Reading a designed minibinder against an antitoxin VbhA domain-containing protein

The target is the antitoxin VbhA domain-containing protein from Cyanobacteriota, and the sequence used here may be only one domain of it.

Target sequence: MNRIRDVVQKALATGYLTVEAENQLRQLLTTRYDLEDFNAFMALQEAAMTGKVKQESRERCGIK

Starting binder sequence: SEVSEVLEEYFDIIGSPDGIRYLFSVLERRVDDSDKLSEEVKRRMRRYIRRGRELVEIAVSDEIEDEEIKERAYKLAFRIIYPLFILLFANQ

Co-folded model of the target and the binder:
């Protein structure tokens, strides 16, 4: 199972956060996470909110 | 998402700087009550919360006339709240 930092690093590198990656993050967030994983998550959220990372779930929801 | 639903529950509150001030109090209580987070992580979260509270005070200030500055402060405070809600409430 990947760590939060691993999921974040891939999403930042590709500019794309898949539904699978979101589900992995949701599971990982229910466990203990350290400062490095916290910082990684904050960076991913900033990238998503500023458009540097596109979220598959948001792209597909627009099709309803 | 689950986080969006939580934020929508506070929609009337989020629609104003006073609402955002209340949300930072909720986040702070959740940090204090967490038993899964190390003190190092809690301290970093509290730094973000302190920064967010400062931004809210800019957004509500009677002494700042520039509405664009106040709107930017409001937006930046929200950018702190959103990920912290995810981090703190993903576990219920």
């Amino acid at each position: 199972m990947n760590r939060i930092r691993d999921v974040v690093q891939k999403a930042l590198a590709t500019g794309y956060l898949t539904v699978e990656a979101e589900n992995q993050l949701r599971q990982l967030l229910t466990t203990r996470y350290d400062l490095e994983d916290f910082n990684a998550f904050m960076a991913l959220q900033e990238a998503a909110m500023t458009g540097k990372v596109k979220q598959e779930s948001r792209e597909r929801c627009g099709i309803k | 998402s689950e986080v969006s639903e939580v934020l929508e529950e506070y929609f009337d509150i989020i629609g104003s700087p006073d609402g955002i001030r209340y949300l930072f109090s909720v986040l702070e209580r959740r940090v204090d009550d967490s038993d899964k987070l190390s003190e190092e992580v809690k301290r970093r979260m509290r730094r973000y919360i302190r920064r967010g509270r400062e931004l809210v005070e800019i957004a509500v200030s009677d002494e700042i006339e520039d509405e664009e500055i106040k709107e930017r402060a409001y937006k930046l405070a929200f950018r702190i709240i959103y990920p912290l809600f995810i981090l703190l409430f993903a576990n219920q």

No measured affinities stand behind anything said here about binding; the structures and the outcomes alike are computed predictions.

Trial 1 makes the substitution L87P in the starting design, which serves as the first baseline. Leu87 sits in the binder's helix 4, near the end of the chain. Its side chain lies against the target's Tyr33, Phe38, Phe41 and Met42, and its backbone hydrogen-bonds to Tyr33. Predicted binding after L87P is weaker, so the baseline keeps Leu87. The model gives no reliable placement for the variant, so there are no new contacts to read. A likely reason is that proline fits poorly within a helix and may disturb the backbone here, as well as removing the leucine side chain.

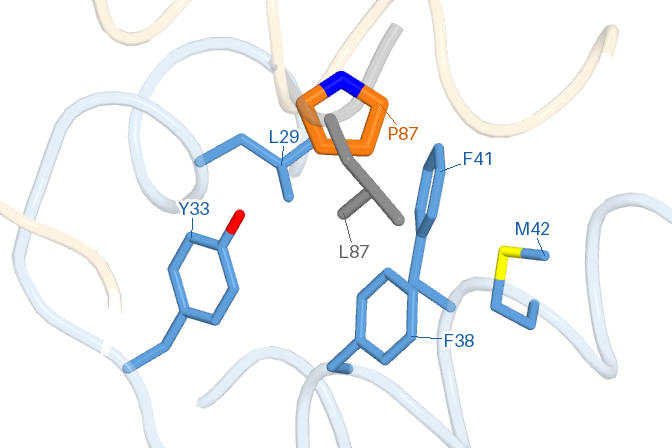
Close-up of L87P, with the old side chain in gray, the new one in orange and the target's Leu29, Tyr33, Phe38, Phe41 and Met42 in blue. Here and below, any dashes link polar atoms that lie close in one sampled model; some don't hold up in repeat predictions, and the text doesn't count them.

Trial 2 turns to Arg79, also in helix 4, with the substitution R79L. The arginine lies against the target's Met49. A quick pass on R79L: it is predicted to be roughly neutral for binding, and the baseline is unchanged. Leu79 still touches Met49, and the binder's Phe78 now reaches Met49 too. In exchange, Pro83 loses its contact with Met49, and Leu87 loses its contact with Met42. The likely reading is that a nonpolar leucine suits a methionine neighbor well enough to make up for the lost arginine.

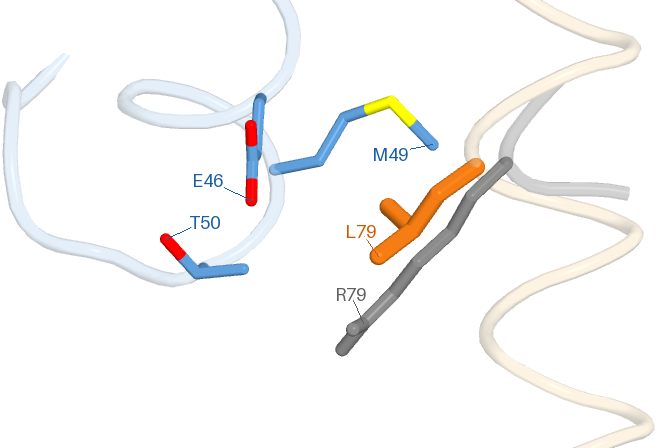
Close-up of R79L, with the target's Glu46, Met49 and Thr50 drawn.

Trial 3 combines two substitutions, D35E and L84M. Asp35 is in a loop of the binder, only marginally in contact with the target's Arg32. Leu84 is in helix 4, against Phe38 and Met42 of the target. The D35E, L84M variant is predicted to be about the same as the baseline in binding, and neither change is carried forward. Glu35 stays at the margin near Arg32, and Met84 keeps both of leucine's neighbors. Both swaps are conservative, which probably explains the result: one acid replaces another, and one flexible nonpolar side chain replaces another.

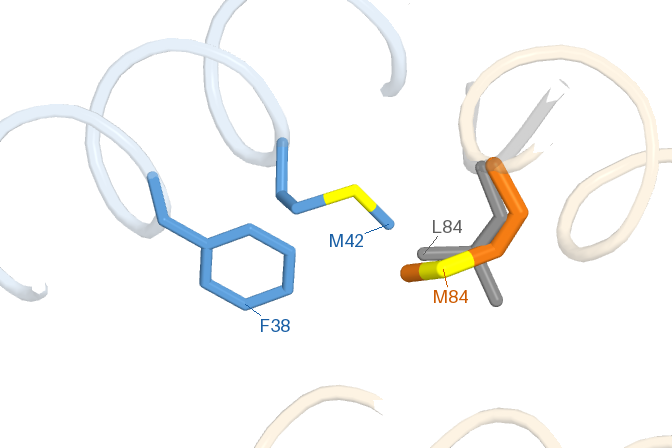
Close-up of L84M, with the target's Phe38 and Met42 drawn.

Trial 4 returns to position 79 with R79K. As before, the baseline's Arg79 lies against the target's Met49. Predicted binding after R79K is weaker, and the arginine stays. Lys79 still touches Met49, while Pro83 loses Met49 and Leu87 loses Met42. Those same losses accompanied the leucine variant, which held level, so the contacts do not explain the difference. What can be inferred is that a positive charge alone does not replace arginine here.

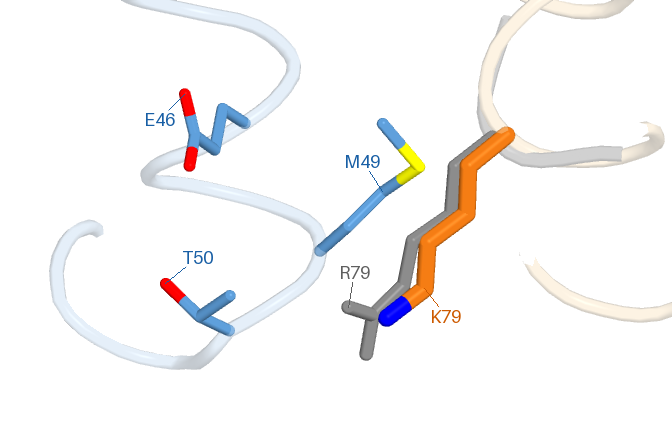
Close-up of R79K, with the target's Glu46, Met49 and Thr50 drawn.

Trial 5 goes back to position 87 with L87Y. In the baseline, Leu87 still has its nonpolar contacts with the target's Tyr33, Phe38, Phe41 and Met42, and its backbone hydrogen bond to Tyr33. A quick pass on L87Y: it is predicted to hurt binding badly, and the baseline stands. No trustworthy pose comes out of the model, so the tyrosine's contacts are unknown. Size is the plausible culprit, since tyrosine is much bulkier than leucine and also brings a polar hydroxyl into nonpolar surroundings.

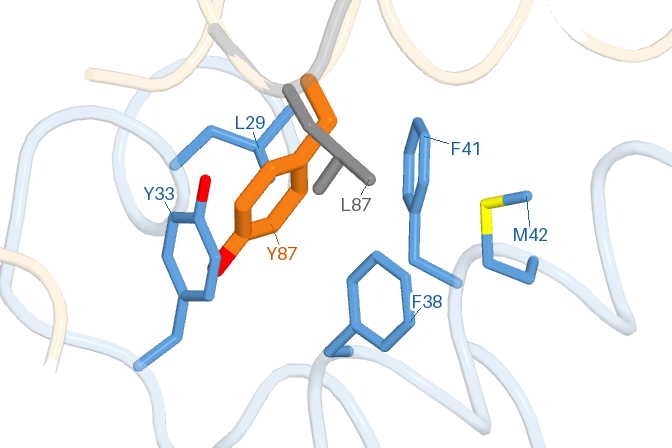
Close-up of L87Y, the variant laid onto the earlier design's pose, with the target's Leu29, Tyr33, Phe38, Phe41 and Met42 drawn.

Trial 6 makes the substitution Y82I. Tyr82 is in helix 4, at the edge of the interface, with only slight contact to the target's Gln45 and Met49. The Y82I variant is predicted to be a much weaker binder than the baseline, so Tyr82 remains. The variant has no dependable modelled pose. Isoleucine gives up the aromatic ring and the hydroxyl, but such slight contacts do not account for so large a predicted loss, and the cause stays open.

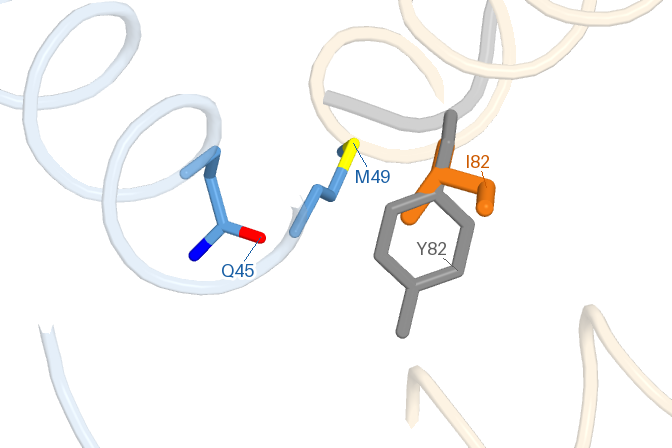
Close-up of Y82I, with the target's Gln45 and Met49 drawn.

Trial 7 makes the substitution A90S. Ala90 lies in the loop after helix 4, where its small side chain rests against the target's Leu29. Predicted binding after A90S is weaker, and the baseline keeps its alanine. Ser90 still touches Leu29. Elsewhere, the binder's Arg79 gains a salt bridge with the target's Glu46, while Leu87 loses its contact with Met42. A modest explanation is that serine's polar hydroxyl is less at home beside a leucine than alanine's methyl group. The new salt bridge evidently does not make up the difference.

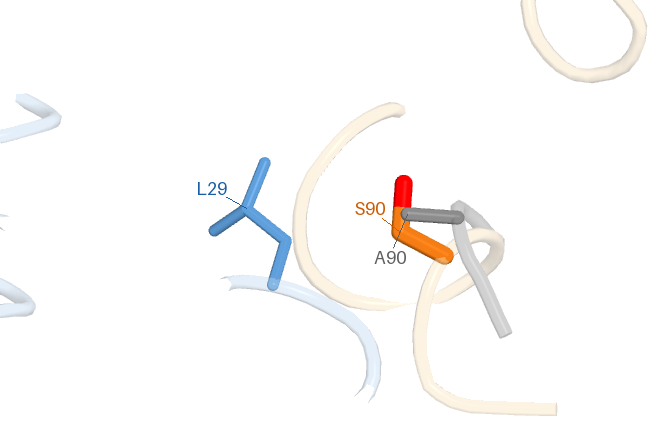
Close-up of A90S, with the target's Leu29 drawn.

Trial 8 pairs Y48A with L84F. Tyr48 is in helix 3 and Leu84 in helix 4, and both lie against the target's Phe38 and Met42. A quick pass on Y48A with L84F: together they are predicted to hurt binding severely, and neither is kept. The pose is not reliable enough to list new contacts. Alanine removes a large aromatic side chain, which probably leaves Phe38 and Met42 less well covered, while phenylalanine adds bulk nearby. The trial cannot say how the loss divides between the two.

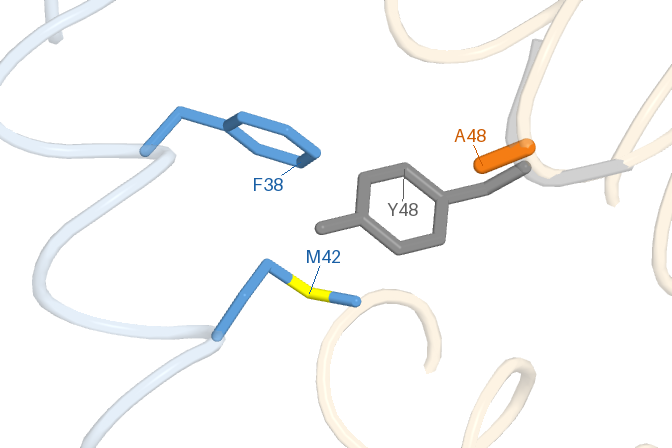
Close-up of Y48A, the variant laid onto the earlier design's pose, with the target's Phe38 and Met42 drawn.

Trial 9 moves to the other end of the binder with E2S. Glu2, in helix 1, forms a salt bridge with the target's Arg26. The E2S variant is predicted to be about level with the baseline in binding, and the baseline is left as it was. Ser2 makes no lasting contact with the target, and two contacts elsewhere also disappear: Leu87 with Met42, and Ala90 with Leu29. Serine carries no charge, so the salt bridge cannot form. The inference is that this charge pair contributes little to predicted binding.

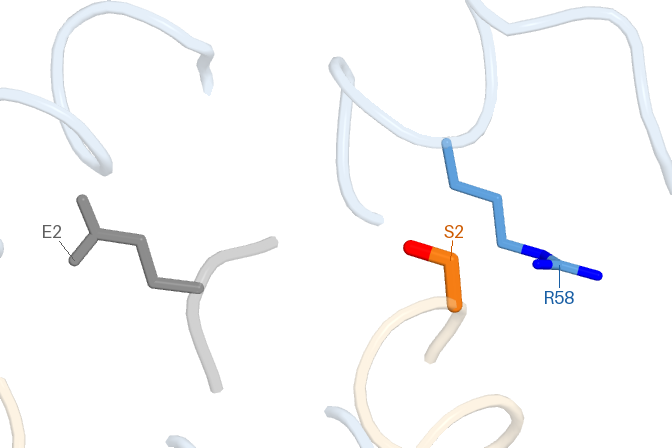
Close-up of E2S, the old binder laid onto the new pose, with the target's Arg58 drawn.

Trial 10 tries L87A. The leucine being replaced touches the target's Tyr33, Phe38, Phe41 and Met42, and its backbone hydrogen-bonds to Tyr33. Predicted binding after L87A is much stronger, and this variant becomes the new baseline, with Ala87 carried forward. The alanine keeps the backbone hydrogen bond to Tyr33 and a contact with Phe41, but gives up the side-chain contacts with Tyr33, Phe38 and Met42. A gain alongside lost contacts suggests that leucine was slightly too large for this spot, and that a small nonpolar side chain fits better.

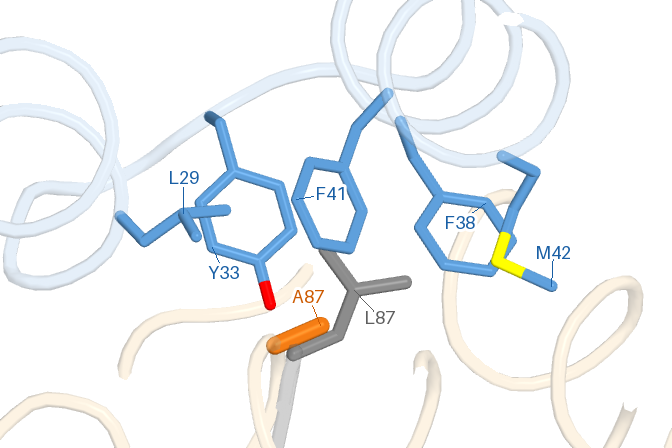
Close-up of L87A, with the target's Leu29, Tyr33, Phe38, Phe41 and Met42 drawn.

Trial 11 joins P83E to A87L, the second of which restores the original leucine. In the current baseline, Pro83 in helix 4 lies against the target's Phe41, Met42, Gln45 and Met49. Ala87 touches Phe41, and its backbone hydrogen-bonds to Tyr33. A quick pass on P83E with A87L: the pair is predicted to be far worse for binding, and the baseline keeps Pro83 and Ala87. The model offers no confident placement. Undoing L87A would be expected to cost a good deal by itself, and a charged glutamate is a poor match for mostly nonpolar neighbors. The share owed to each is unknown.

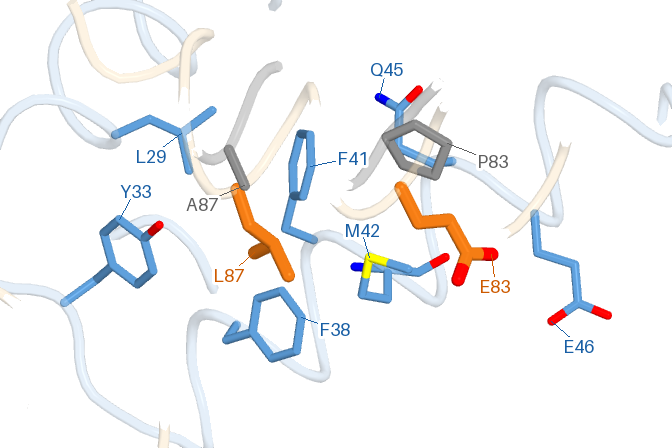
Close-up of P83E and A87L, the variant laid onto the earlier design's pose, with the target's Leu29, Tyr33, Phe38, Phe41, Met42, Gln45 and Glu46 drawn.

Trial 12 makes the substitution R44Y. Arg44 is in helix 3, where it lies along the target's Leu35 and Phe38 and hydrogen-bonds to Asn39. The R44Y variant is predicted to be about equal to the baseline in binding, so Arg44 stays. Tyr44 still touches Leu35 and Phe38 but loses the hydrogen bond to Asn39. Its aromatic ring is well suited to nonpolar neighbors, which may offset that loss.

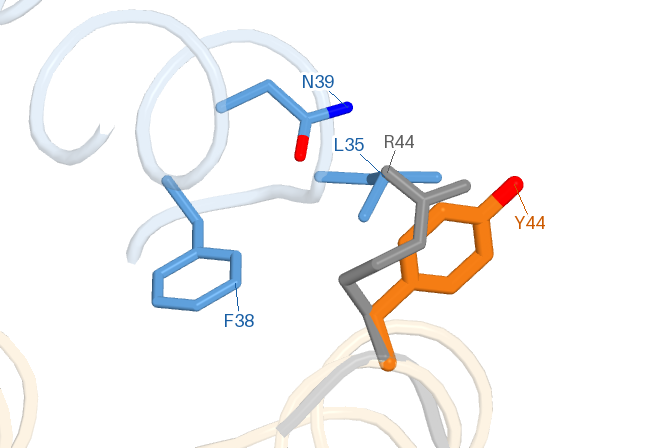
Close-up of R44Y, with the target's Leu35, Phe38 and Asn39 drawn.

Trial 13 combines V41W with R44E, both in helix 3. Val41 touches the target's Asp34, Leu35 and Phe38. Arg44 lies against Leu35 and Phe38 and hydrogen-bonds to Asn39. Predicted binding after V41W and R44E is much weaker, and neither is carried forward. There is no reliable pose to inspect. Tryptophan is far larger than valine, and glutamate reverses arginine's charge beside nonpolar residues; either could be harmful, and the trial does not separate them.

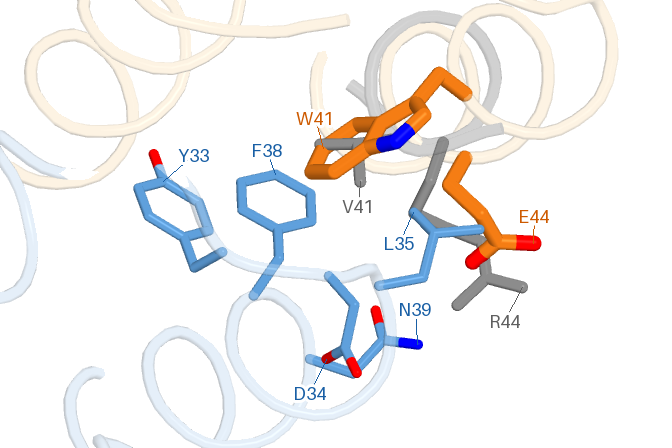
Close-up of V41W and R44E, with the target's Tyr33, Asp34, Leu35, Phe38 and Asn39 drawn.

Trial 14 makes the substitution L37E. Leu37 is in the loop before helix 3, against the target's Tyr33. A quick pass on L37E: it is predicted to leave binding about where it was, and the baseline keeps its leucine. Glu37 still touches Tyr33 and adds a hydrogen bond to it, and the binder's Lys36 gains a contact with Thr30. Against that, Lys36 loses its backbone hydrogen bond to Arg32, Met45 loses its contact with Tyr33, and Ala87 loses its backbone hydrogen bond to Tyr33. The gains and losses plausibly cancel. Tyrosine has both a ring and a hydroxyl, so it can accommodate either a nonpolar or a polar partner.

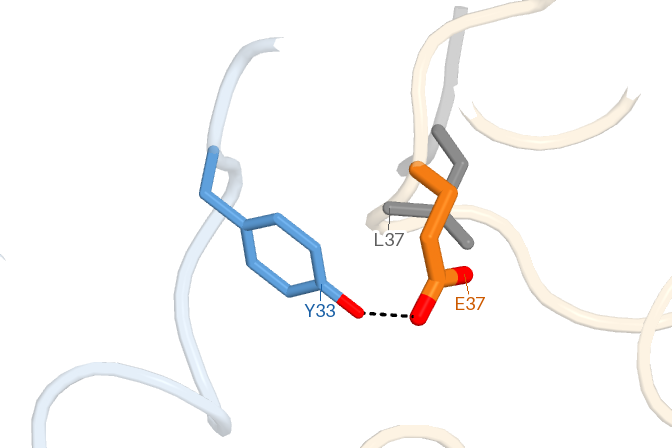
Close-up of L37E, with the target's Tyr33 drawn.

Trial 15 revisits position 79 with R79Q. Arg79 again lies against the target's Met49. The R79Q variant is predicted to be a much weaker binder than the baseline, and the arginine is retained. Gln79 still touches Met49, so the listed contacts do not explain the size of the drop. One possible reason is that glutamine has neither arginine's charge nor leucine's nonpolar character.

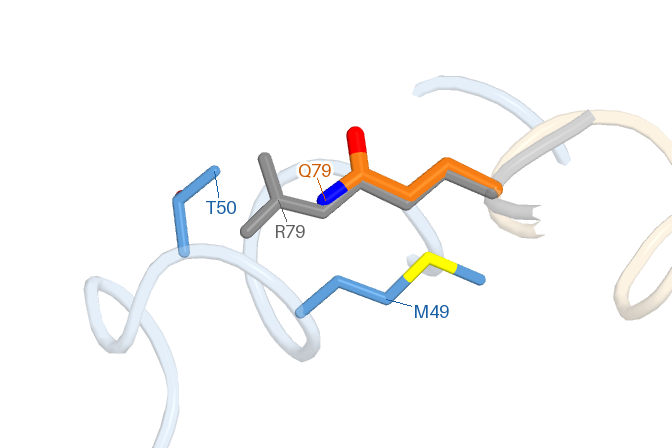
Close-up of R79Q, with the target's Met49 and Thr50 drawn.

Trial 16 pairs S4E with K36N. Ser4, in helix 1, has no steady contact with the target. Lys36 is in the loop before helix 3: its side chain hydrogen-bonds to the backbone of the target's Leu29 and lies against Arg32, and its own backbone hydrogen-bonds to Arg32. Predicted binding after S4E and K36N is stronger, and both are carried forward in a new baseline. Glu4 still has no steady contact. The side chain of Asn36 hydrogen-bonds to the backbone of Thr31, while Met45 loses its contact with Tyr33 and Ala87 its backbone hydrogen bond to Tyr33. Replacing lysine removes a positive charge from beside the positively charged Arg32, which may help, but the pair was tested only together.

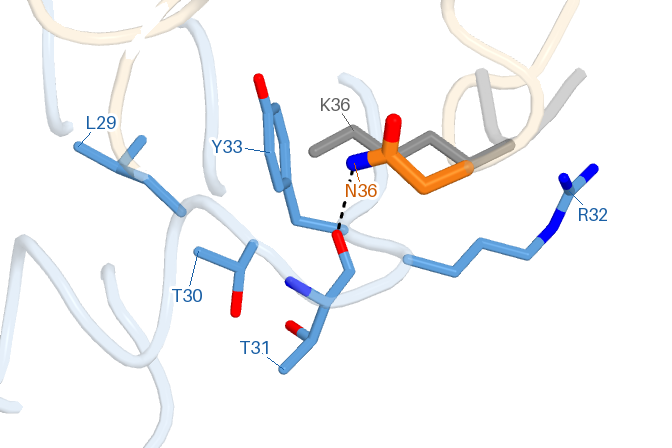
Close-up of K36N, with the target's Leu29, Thr30, Thr31, Arg32 and Tyr33 drawn.

Trial 17 combines K75N with P83A, both in helix 4. Lys75 has no steady contact with the target, while Pro83 lies against Met42, Gln45 and Met49. A quick pass on K75N with P83A: the pair is predicted to be close to neutral, and the baseline does not change. Asn75 comes only marginally near Met49, and Ala83 keeps Met42 and Gln45 but loses Met49. Elsewhere, the binder's Met45 touches Tyr33, Leu76 touches Met49, and Arg79 hydrogen-bonds to Gln45. Alanine is still small and nonpolar, and the new contacts may cover what proline gave up.

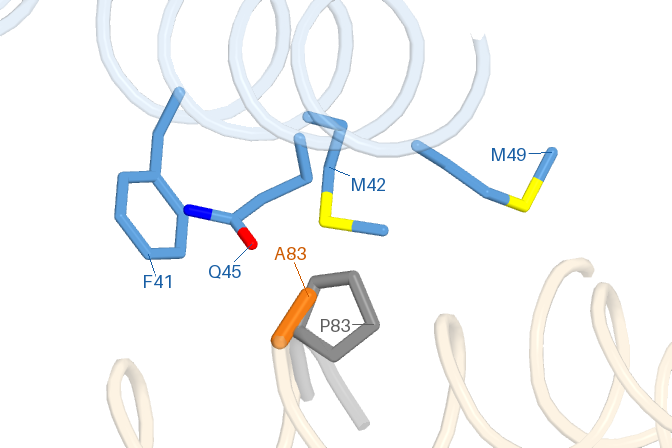
Close-up of P83A, with the target's Phe41, Met42, Gln45 and Met49 drawn.

The best design overall is therefore the one from Trial 16, which carries L87A, S4E and K36N. It is predicted to bind much more strongly than the starting design.

Final binder sequence: SEVEEVLEEYFDIIGSPDGIRYLFSVLERRVDDSDNLSEEVKRRMRRYIRRGRELVEIAVSDEIEDEEIKERAYKLAFRIIYPLFIALFANQ

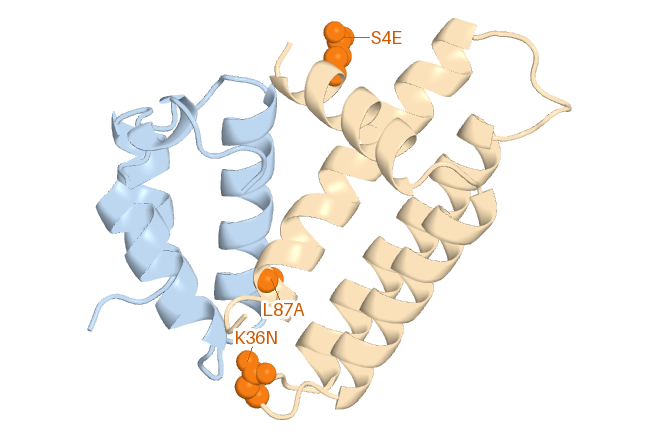
The whole final complex, with the target in pale blue, the binder in pale orange and the side chains that differ from the starting design as orange spheres.

Taken together, the predictions favor a binder that covers the target's nonpolar surface, centered on Phe38, Phe41 and Met42, with helices 3 and 4. Position 87 gives the clearest lesson: it favors a small alanine over leucine, while tyrosine and proline do worse than leucine. Position 84 seems to accept leucine or methionine. Tyr48 covers Phe38 and Met42, and removing it is risky, though it was tested only alongside L84F. Position 83 appears to tolerate a small nonpolar residue, proline or alanine; glutamate there is doubtful.

Around the edges, arginine is the safest choice at position 79 beside Met49. Leucine is about as good, and lysine and glutamine are worse. Tyr82 is worth keeping, even though its contacts do not show why. Alanine is favored over serine at position 90, next to Leu29. Position 44 accepts arginine or tyrosine against Leu35 and Phe38, and position 37 accepts leucine or glutamate against Tyr33. Asparagine at position 36 looks promising near Thr31 and Arg32, with the reservation that it arrived together with S4E. The salt bridge from Glu2 to Arg26 appears dispensable.

What to avoid, on these predictions, is extra bulk at position 87 and proline in that part of the helix. Treat V41W, R44E and P83E with caution as well, since each appeared only in a pair that fared badly. Finally, a longer list of contacts is not a reliable guide by itself: the largest predicted gain came from a smaller side chain that touches less of the target.